# A minibinder against a Clan AA aspartic protease

The target was a Clan AA aspartic protease from Thermoproteota.

Target sequence: MSRRSKLRLRYRYEMNGINGEGEQIPDIPVVYLVLESQRARARGPAVVDTGFDGGVYPNIQVVRILKGMRPEKIKNLDHPLYGLVPCEVFRVKASLLDPSSKREVPLGLVNVYTPVEPEFLADEVLIGREVLNKLRLELDGEWVVVECSHARIEE

Starting binder: SVAPYFIDFKGDPEEIERNVREVAELIIKKNKTKEEMLYKLDRMKIPMFDHPDLYELLKKLVLAHIEEEEKKAQ

Computed backbone of the complex, before any changes:
Amino acid sequence: MSRRSKLRLRYRYEMNGINGEGEQIPDIPVVYLVLESQRARARGPAVVDTGFDGGVYPNIQVVRILKGMRPEKIKNLDHPLYGLVPCEVFRVKASLLDPSSKREVPLGLVNVYTPVEPEFLADEVLIGREVLNKLRLELDGEWVVVECSHARIEE
Amino acid sequence: SVAPYFIDFKGDPEEIERNVREVAELIIKKNKTKEEMLYKLDRMKIPMFDHPDLYELLKKLVLAHIEEEEKKAQ
């Protein structure tokens, strides 16, 4: 049993708009998540952010799917603009959605870091190193390639 | 901006339809050009792959806005 299967997913980098001078902002690496709670099952894009220390950083839509859940703890995030941002940490079942096969690749429970103060919510959902460090990533400006080992995911 | 478009598919039909209408409003409000709106609409095929009726609602709402804007520009 030394052989391990690997799961390989591919996501296209996405357009990130045009700046105030009419120039295209560089395309941004995203993956597609499924987040599940007892009351919600939501899907959407998350920006790959190797600068984010946590698991998932929410927007308002993700906060709504946490409705009725109890946080595991409160923890400060060191935000580059705001300093220490107090967050409620929720354990949420997550999967990667494969855009080609439409299969869900389980990530297990991830930490969602929800700012206590709503003005600190992101417009973009972020996926950070608590999740990314369990994956092998290739980022080449056109494709996000994600490789997962069953052994690392199952732990 | 890429990421405001999380859709919740659990709940009663009225709640799910409301979520789809909210995503349509976000696509319209957050994107400056027709081309950006159409791009975001196309990307929503990924999370909505198994809900073609809901995707058609989203598409109808976004395209209706684009048509209204094109009429104003005439």

All structures and binding effects here came from computation rather than experiment.

## The binder's loops and their surroundings

Trial 1 changed binder A to L at position 3 and Y to F at position 5. Both old residues only grazed the target around P45. Predicted binding improved, and both mutations were kept. Binder L3 lay against target E14 and P45, while F5 settled among target A42 to P45, Q61, V62 and V125. Losing the hydroxyl probably made the ring easier to bury, though neither mutation was tested alone.

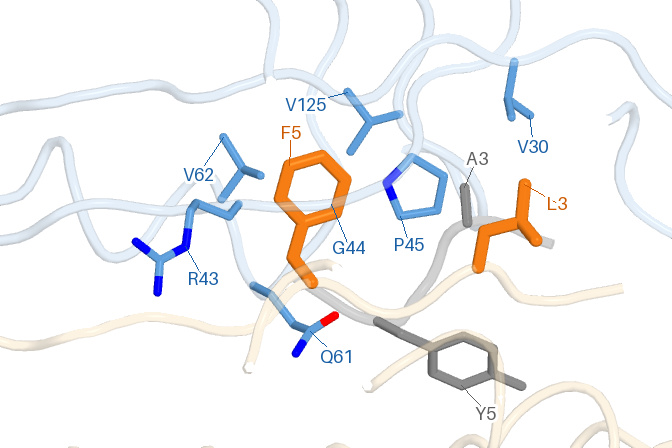
Y to F at position 5 and A to L at position 3 (old side chains gray, new orange), near target P45, Q61 and V125 (blue). Only one of the repeated predictions is pictured each time, with dashes for its possible hydrogen bonds; the description keeps to bonds found in a majority of the models.

Trial 2 changed L to R at position 3 and F to L at position 49, where the ring had touched target R43 and K102. The pair was predicted to be harmless but was not kept. Binder R3 formed salt bridges with target E14 and E124, and L49 met target L97 and K102, perhaps an even trade.

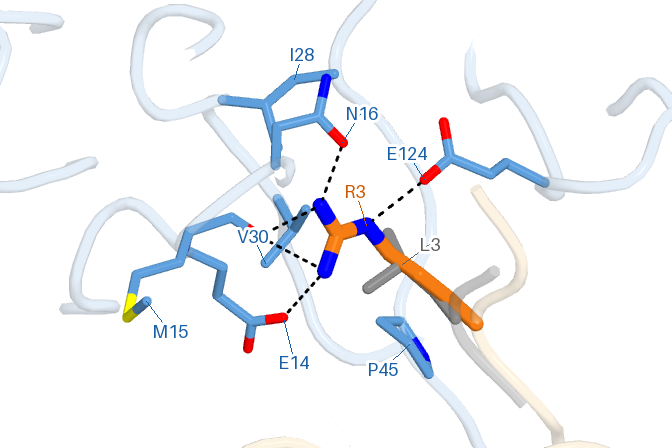
L to R at position 3, near target E14, N16 and E124.

Trial 3 changed L to A at position 3 and K to L at position 40, which had brushed target M15. Computed binding went down sharply. Neither new residue held the target firmly, and binder F5 lost contact with target A42 to G44. Leucine at position 3 may have helped seat that ring, but the mutations' effects could not be separated.

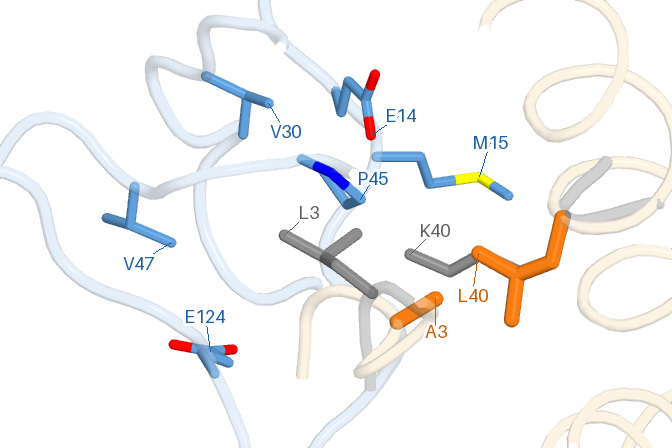
L to A at position 3 and K to L at position 40, near target E14, M15 and P45.

Trial 4 combined L to A at position 3, F to E at position 5 in the pocket, and R to L at position 43, which had paired with target E14. The design was predicted to bind more weakly. Binder E5 hardly engaged the pocket, the salt bridge vanished, and binder F6 lost its backbone hydrogen bond to target R43. A charge probably suited this largely nonpolar pocket poorly.

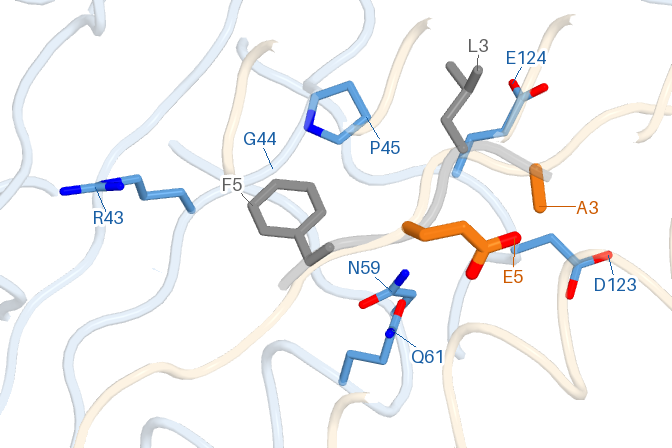
F to E at position 5 and L to A at position 3, near target P45 and Q61.

Trial 5 changed L to A at position 3, F to P at position 5 and F to H at position 49, replacing side chains resting on target P45 and R43. Predicted binding was reduced. Proline only skimmed the pocket, and the same backbone bond disappeared, suggesting that a seated ring helped align the binder's strand.

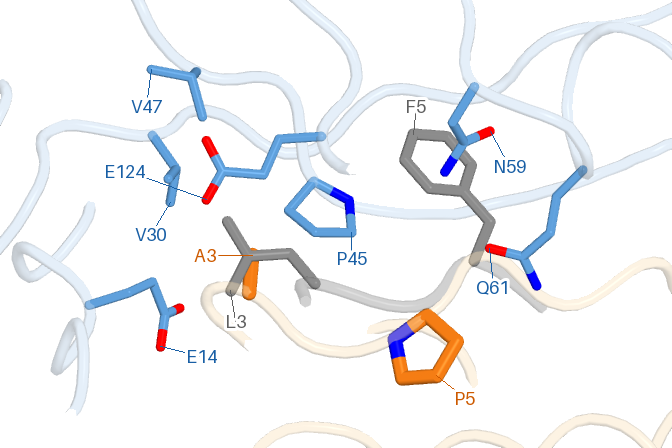
F to P at position 5 and L to A at position 3, near target P45 and Q61.

Trial 6 changed F to L at position 6, L to S at position 26 and P to A at position 47. The old residues had touched target R43, Q61, and Y32 plus R43, respectively. Computed binding held level, so the trial 1 design remained the best design so far. Some packing disappeared, but positions 6 and 47 retained their backbone bonds to target R43, which probably mattered more.

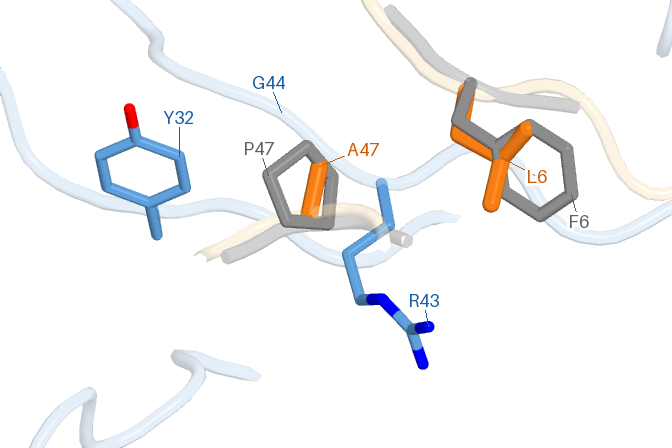
P to A at position 47 and F to L at position 6, near target Y32 and R43.

Trial 7 changed S to G at position 1, L to A at position 3 and F to W at position 5. These had touched target N16, E14 and P45, and the pocket, respectively. The combination was predicted to boost binding and was carried forward. Binder W5 retained the pocket contacts, reached target L33 and L35, and hydrogen-bonded to the target's P45 backbone. The larger ring and its NH plausibly made leucine at position 3 dispensable, though this was not isolated.

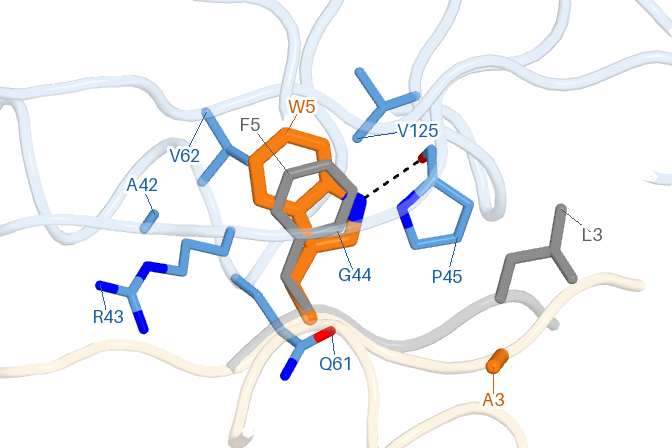
F to W at position 5 and L to A at position 3, near target P45, V62 and V125.

## The binder's strand and first helix

Trial 8 changed F to Y at position 9, which had touched target R39, A40 and R64, and L to V at position 26, beside target Q61. Predicted binding was essentially unchanged, and neither was kept. Tyrosine lost target R64 and valine lost target Q61, suggesting that those contacts contributed little.

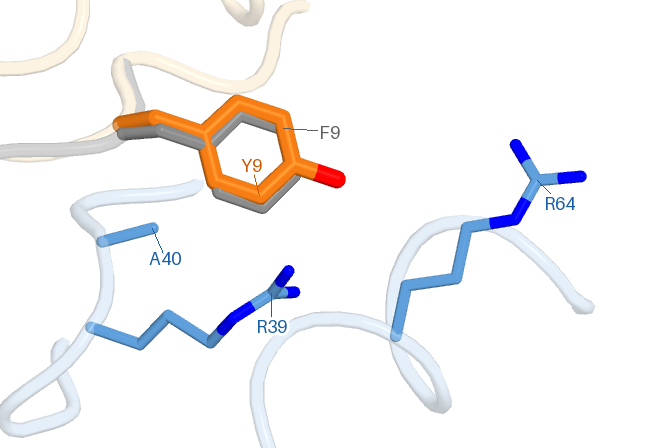
F to Y at position 9, near target R39, A40 and R64.

Trial 9 changed that same ring, F to W at position 9, along with N to D at position 19, which had grazed target Q61 and R64. Computed binding stayed about the same. Tryptophan reached target I65, and binder D19 paired with target R64 as binder E22 let go, apparently just exchanging salt bridges.

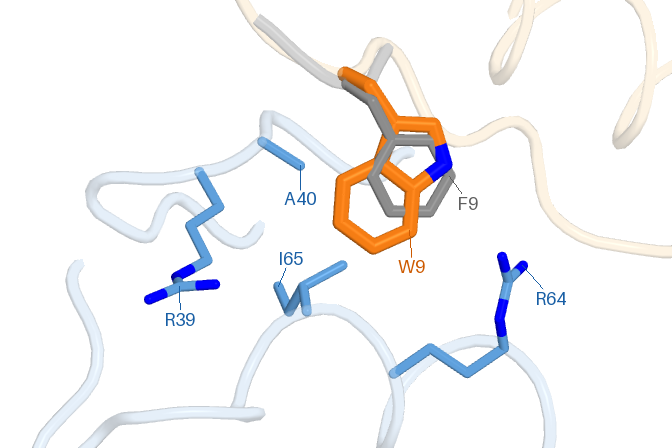
F to W at position 9, near target R39, R64 and I65.

Trial 10 changed K to R at position 10, which had paired with target E36, and L to F at position 26, against target Q61. Together they were predicted to be harmless, with no gain. Both contacts survived, and arginine probably filled lysine's role because it carried the same charge.

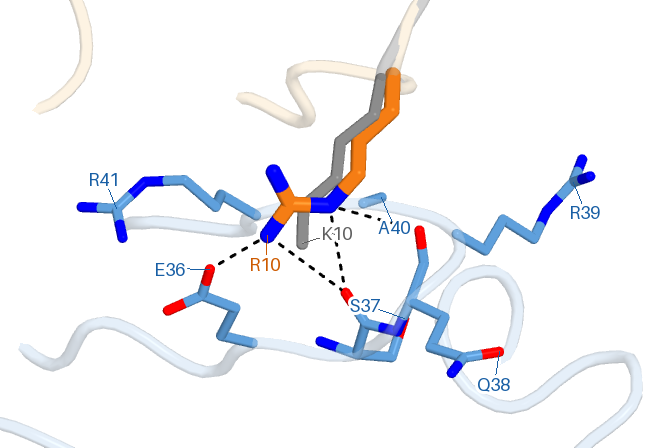
K to R at position 10, near target E36 to R39.

## The strand and the surrounding charged contacts

Trial 11 changed I to S at position 7, E to D at position 15 and R to Y at position 43. Isoleucine had rested on target A42, Q61 and I65, glutamate had paired with target R39 and R64, and arginine with target E14. The set was predicted to diminish binding. Serine made only faint contact and those salt bridges disappeared, so lost packing, lost charge pairing or both could have been responsible.

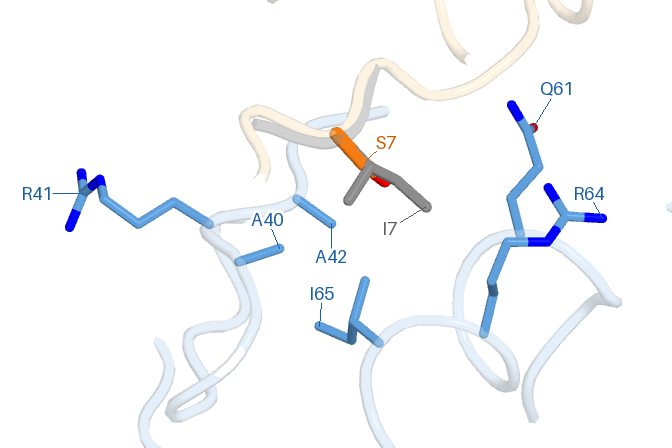
I to S at position 7, near target A42, Q61 and I65.

Trial 12 changed F to Y at position 9, beside target R39, and D to H at position 50, which had paired with target R43. Predicted binding barely moved. Histidine made no lasting contact, suggesting that this salt bridge was expendable.

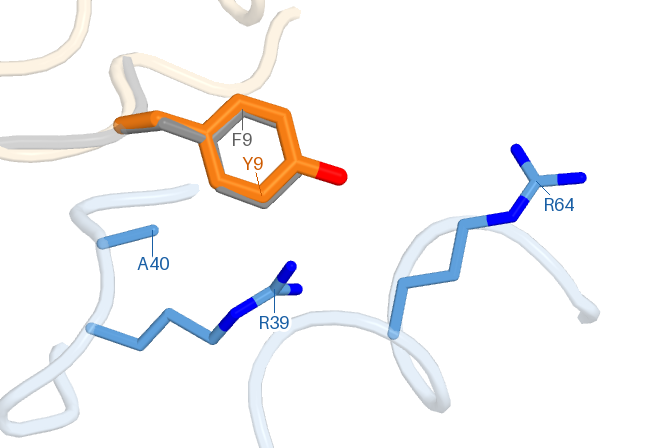
F to Y at position 9, near target R39, A40 and R64.

Trial 13 changed E to R at position 15, E to A at position 36 and F to Y at position 49. The first had paired with target R39 and R64, the second had grazed the target's M15 loop, and the third had touched target R43 and K102. Computed binding was about the same. Only tyrosine stayed in contact, with target K102, so the salt bridges from position 15 appeared optional.

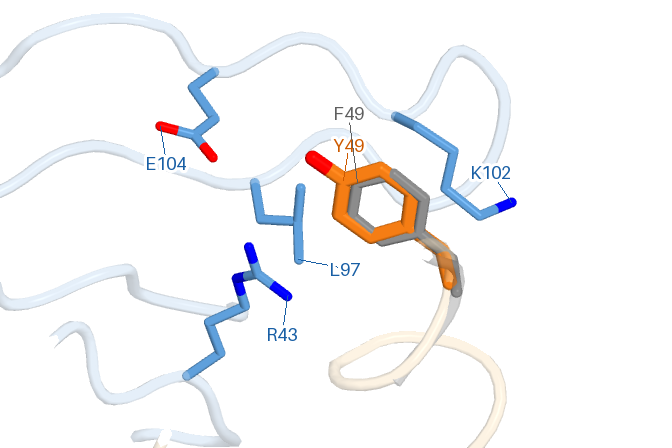
F to Y at position 49, near target R43 and K102.

Trial 14 changed K to E at position 10, R to F at position 43 and F to E at position 49. Their partners had included target E36, E14 and R43, respectively. Computed binding went down. The salt bridges to target E36 and E14 were lost, as was binder K30's to target D123. Removing positive charge beside acidic target residues was a plausible cause.

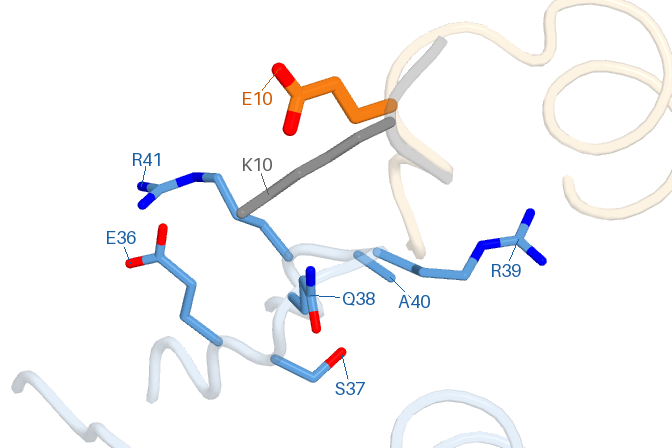
K to E at position 10, near target E36 and R39.

Trial 15 changed K to R at position 10, E to M at position 15 and K to R at position 30. These had paired with target E36, R39 and R64, and D123, respectively. The design was predicted to bind about as tightly as the best design so far, still that of trial 7. Both arginines preserved their salt bridges while methionine made little contact, again suggesting tolerance at position 15.

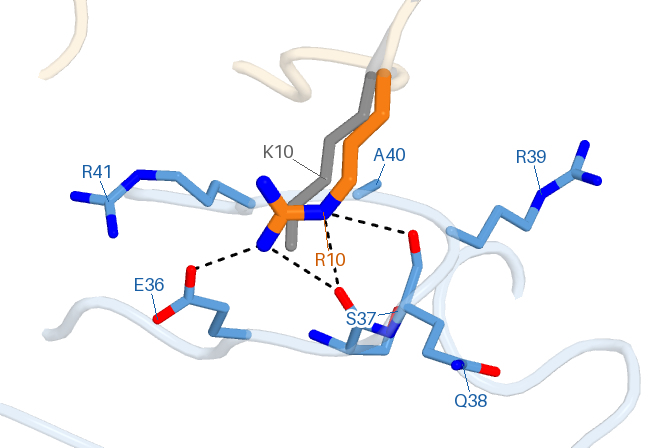
K to R at position 10, near target E36 to R39.

Trial 16 changed D to Y at position 8, backbone-bonded to target R41, and F to I at position 9, against target R39, A40 and R64. Predicted binding was effectively unchanged. Tyrosine kept the bond and leaned on target R41, possibly offsetting isoleucine's sparse contacts.

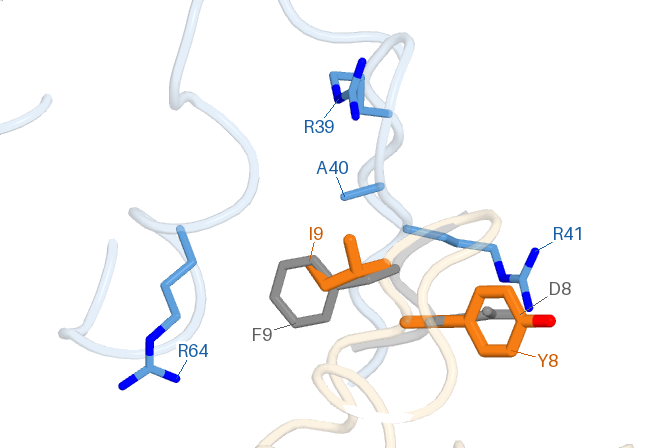
D to Y at position 8 and F to I at position 9, near target R39 to R41.

Trial 17 changed W to F at position 5 in the pocket, I to L at position 7, against target A42, Q61 and I65, and N to S at position 31, which had no stable contact. The mutations were predicted to be harmless but were not kept. Phenylalanine stayed seated without reaching target L33 or L35, and leucine retained target A42 and Q61. Tryptophan alone therefore might not have explained trial 7's gain.

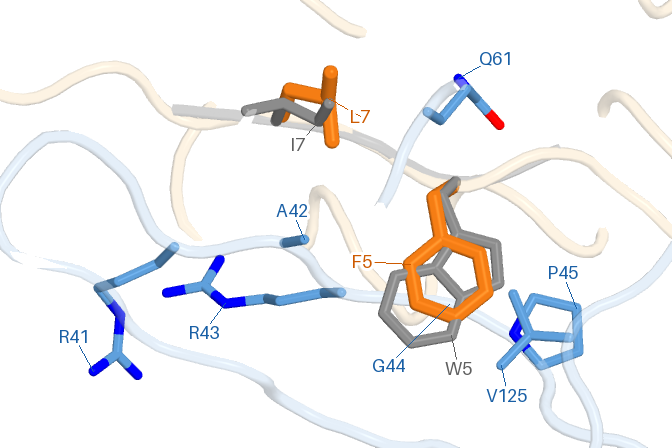
W to F at position 5 and I to L at position 7, near target A42, P45 and Q61.

## The whole interface

The trial 7 design was the best overall and was predicted to bind far more tightly than the start. Its net mutations were S to G at position 1 and Y to W at position 5.

Final binder: GVAPWFIDFKGDPEEIERNVREVAELIIKKNKTKEEMLYKLDRMKIPMFDHPDLYELLKKLVLAHIEEEEKKAQ

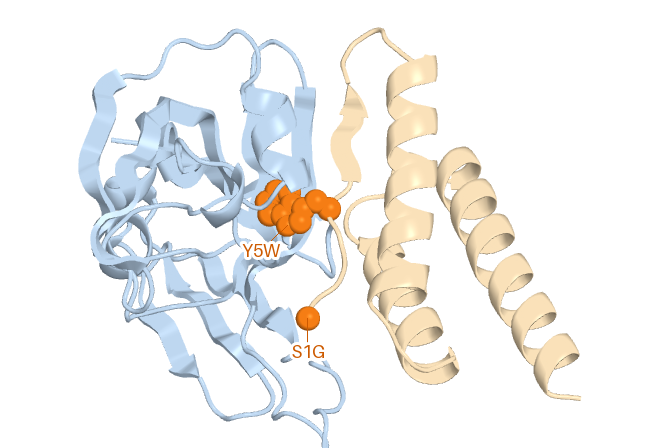
The final complex, with the target pale blue, the binder pale orange and side chains differing from the start as orange spheres.

The predictions favored W or F at binder position 5, seated among target P45, Q61, V62 and V125, followed by a stretch whose backbone paired with target R43, R41 and R39. Judging from combined mutations, they also favored I or L at position 7, K or R at position 10 facing target E36, and R at position 43 facing target E14. Binder positions 6, 8, 9, 15, 26, 47 and 50 tolerated change.

The choices to avoid, each seen only in combinations predicted to bind more weakly, were E or P at position 5, S at position 7, E at position 10 and uncharged residues at position 43. Least favored was A at position 3 together with L at position 40 when position 5 held F.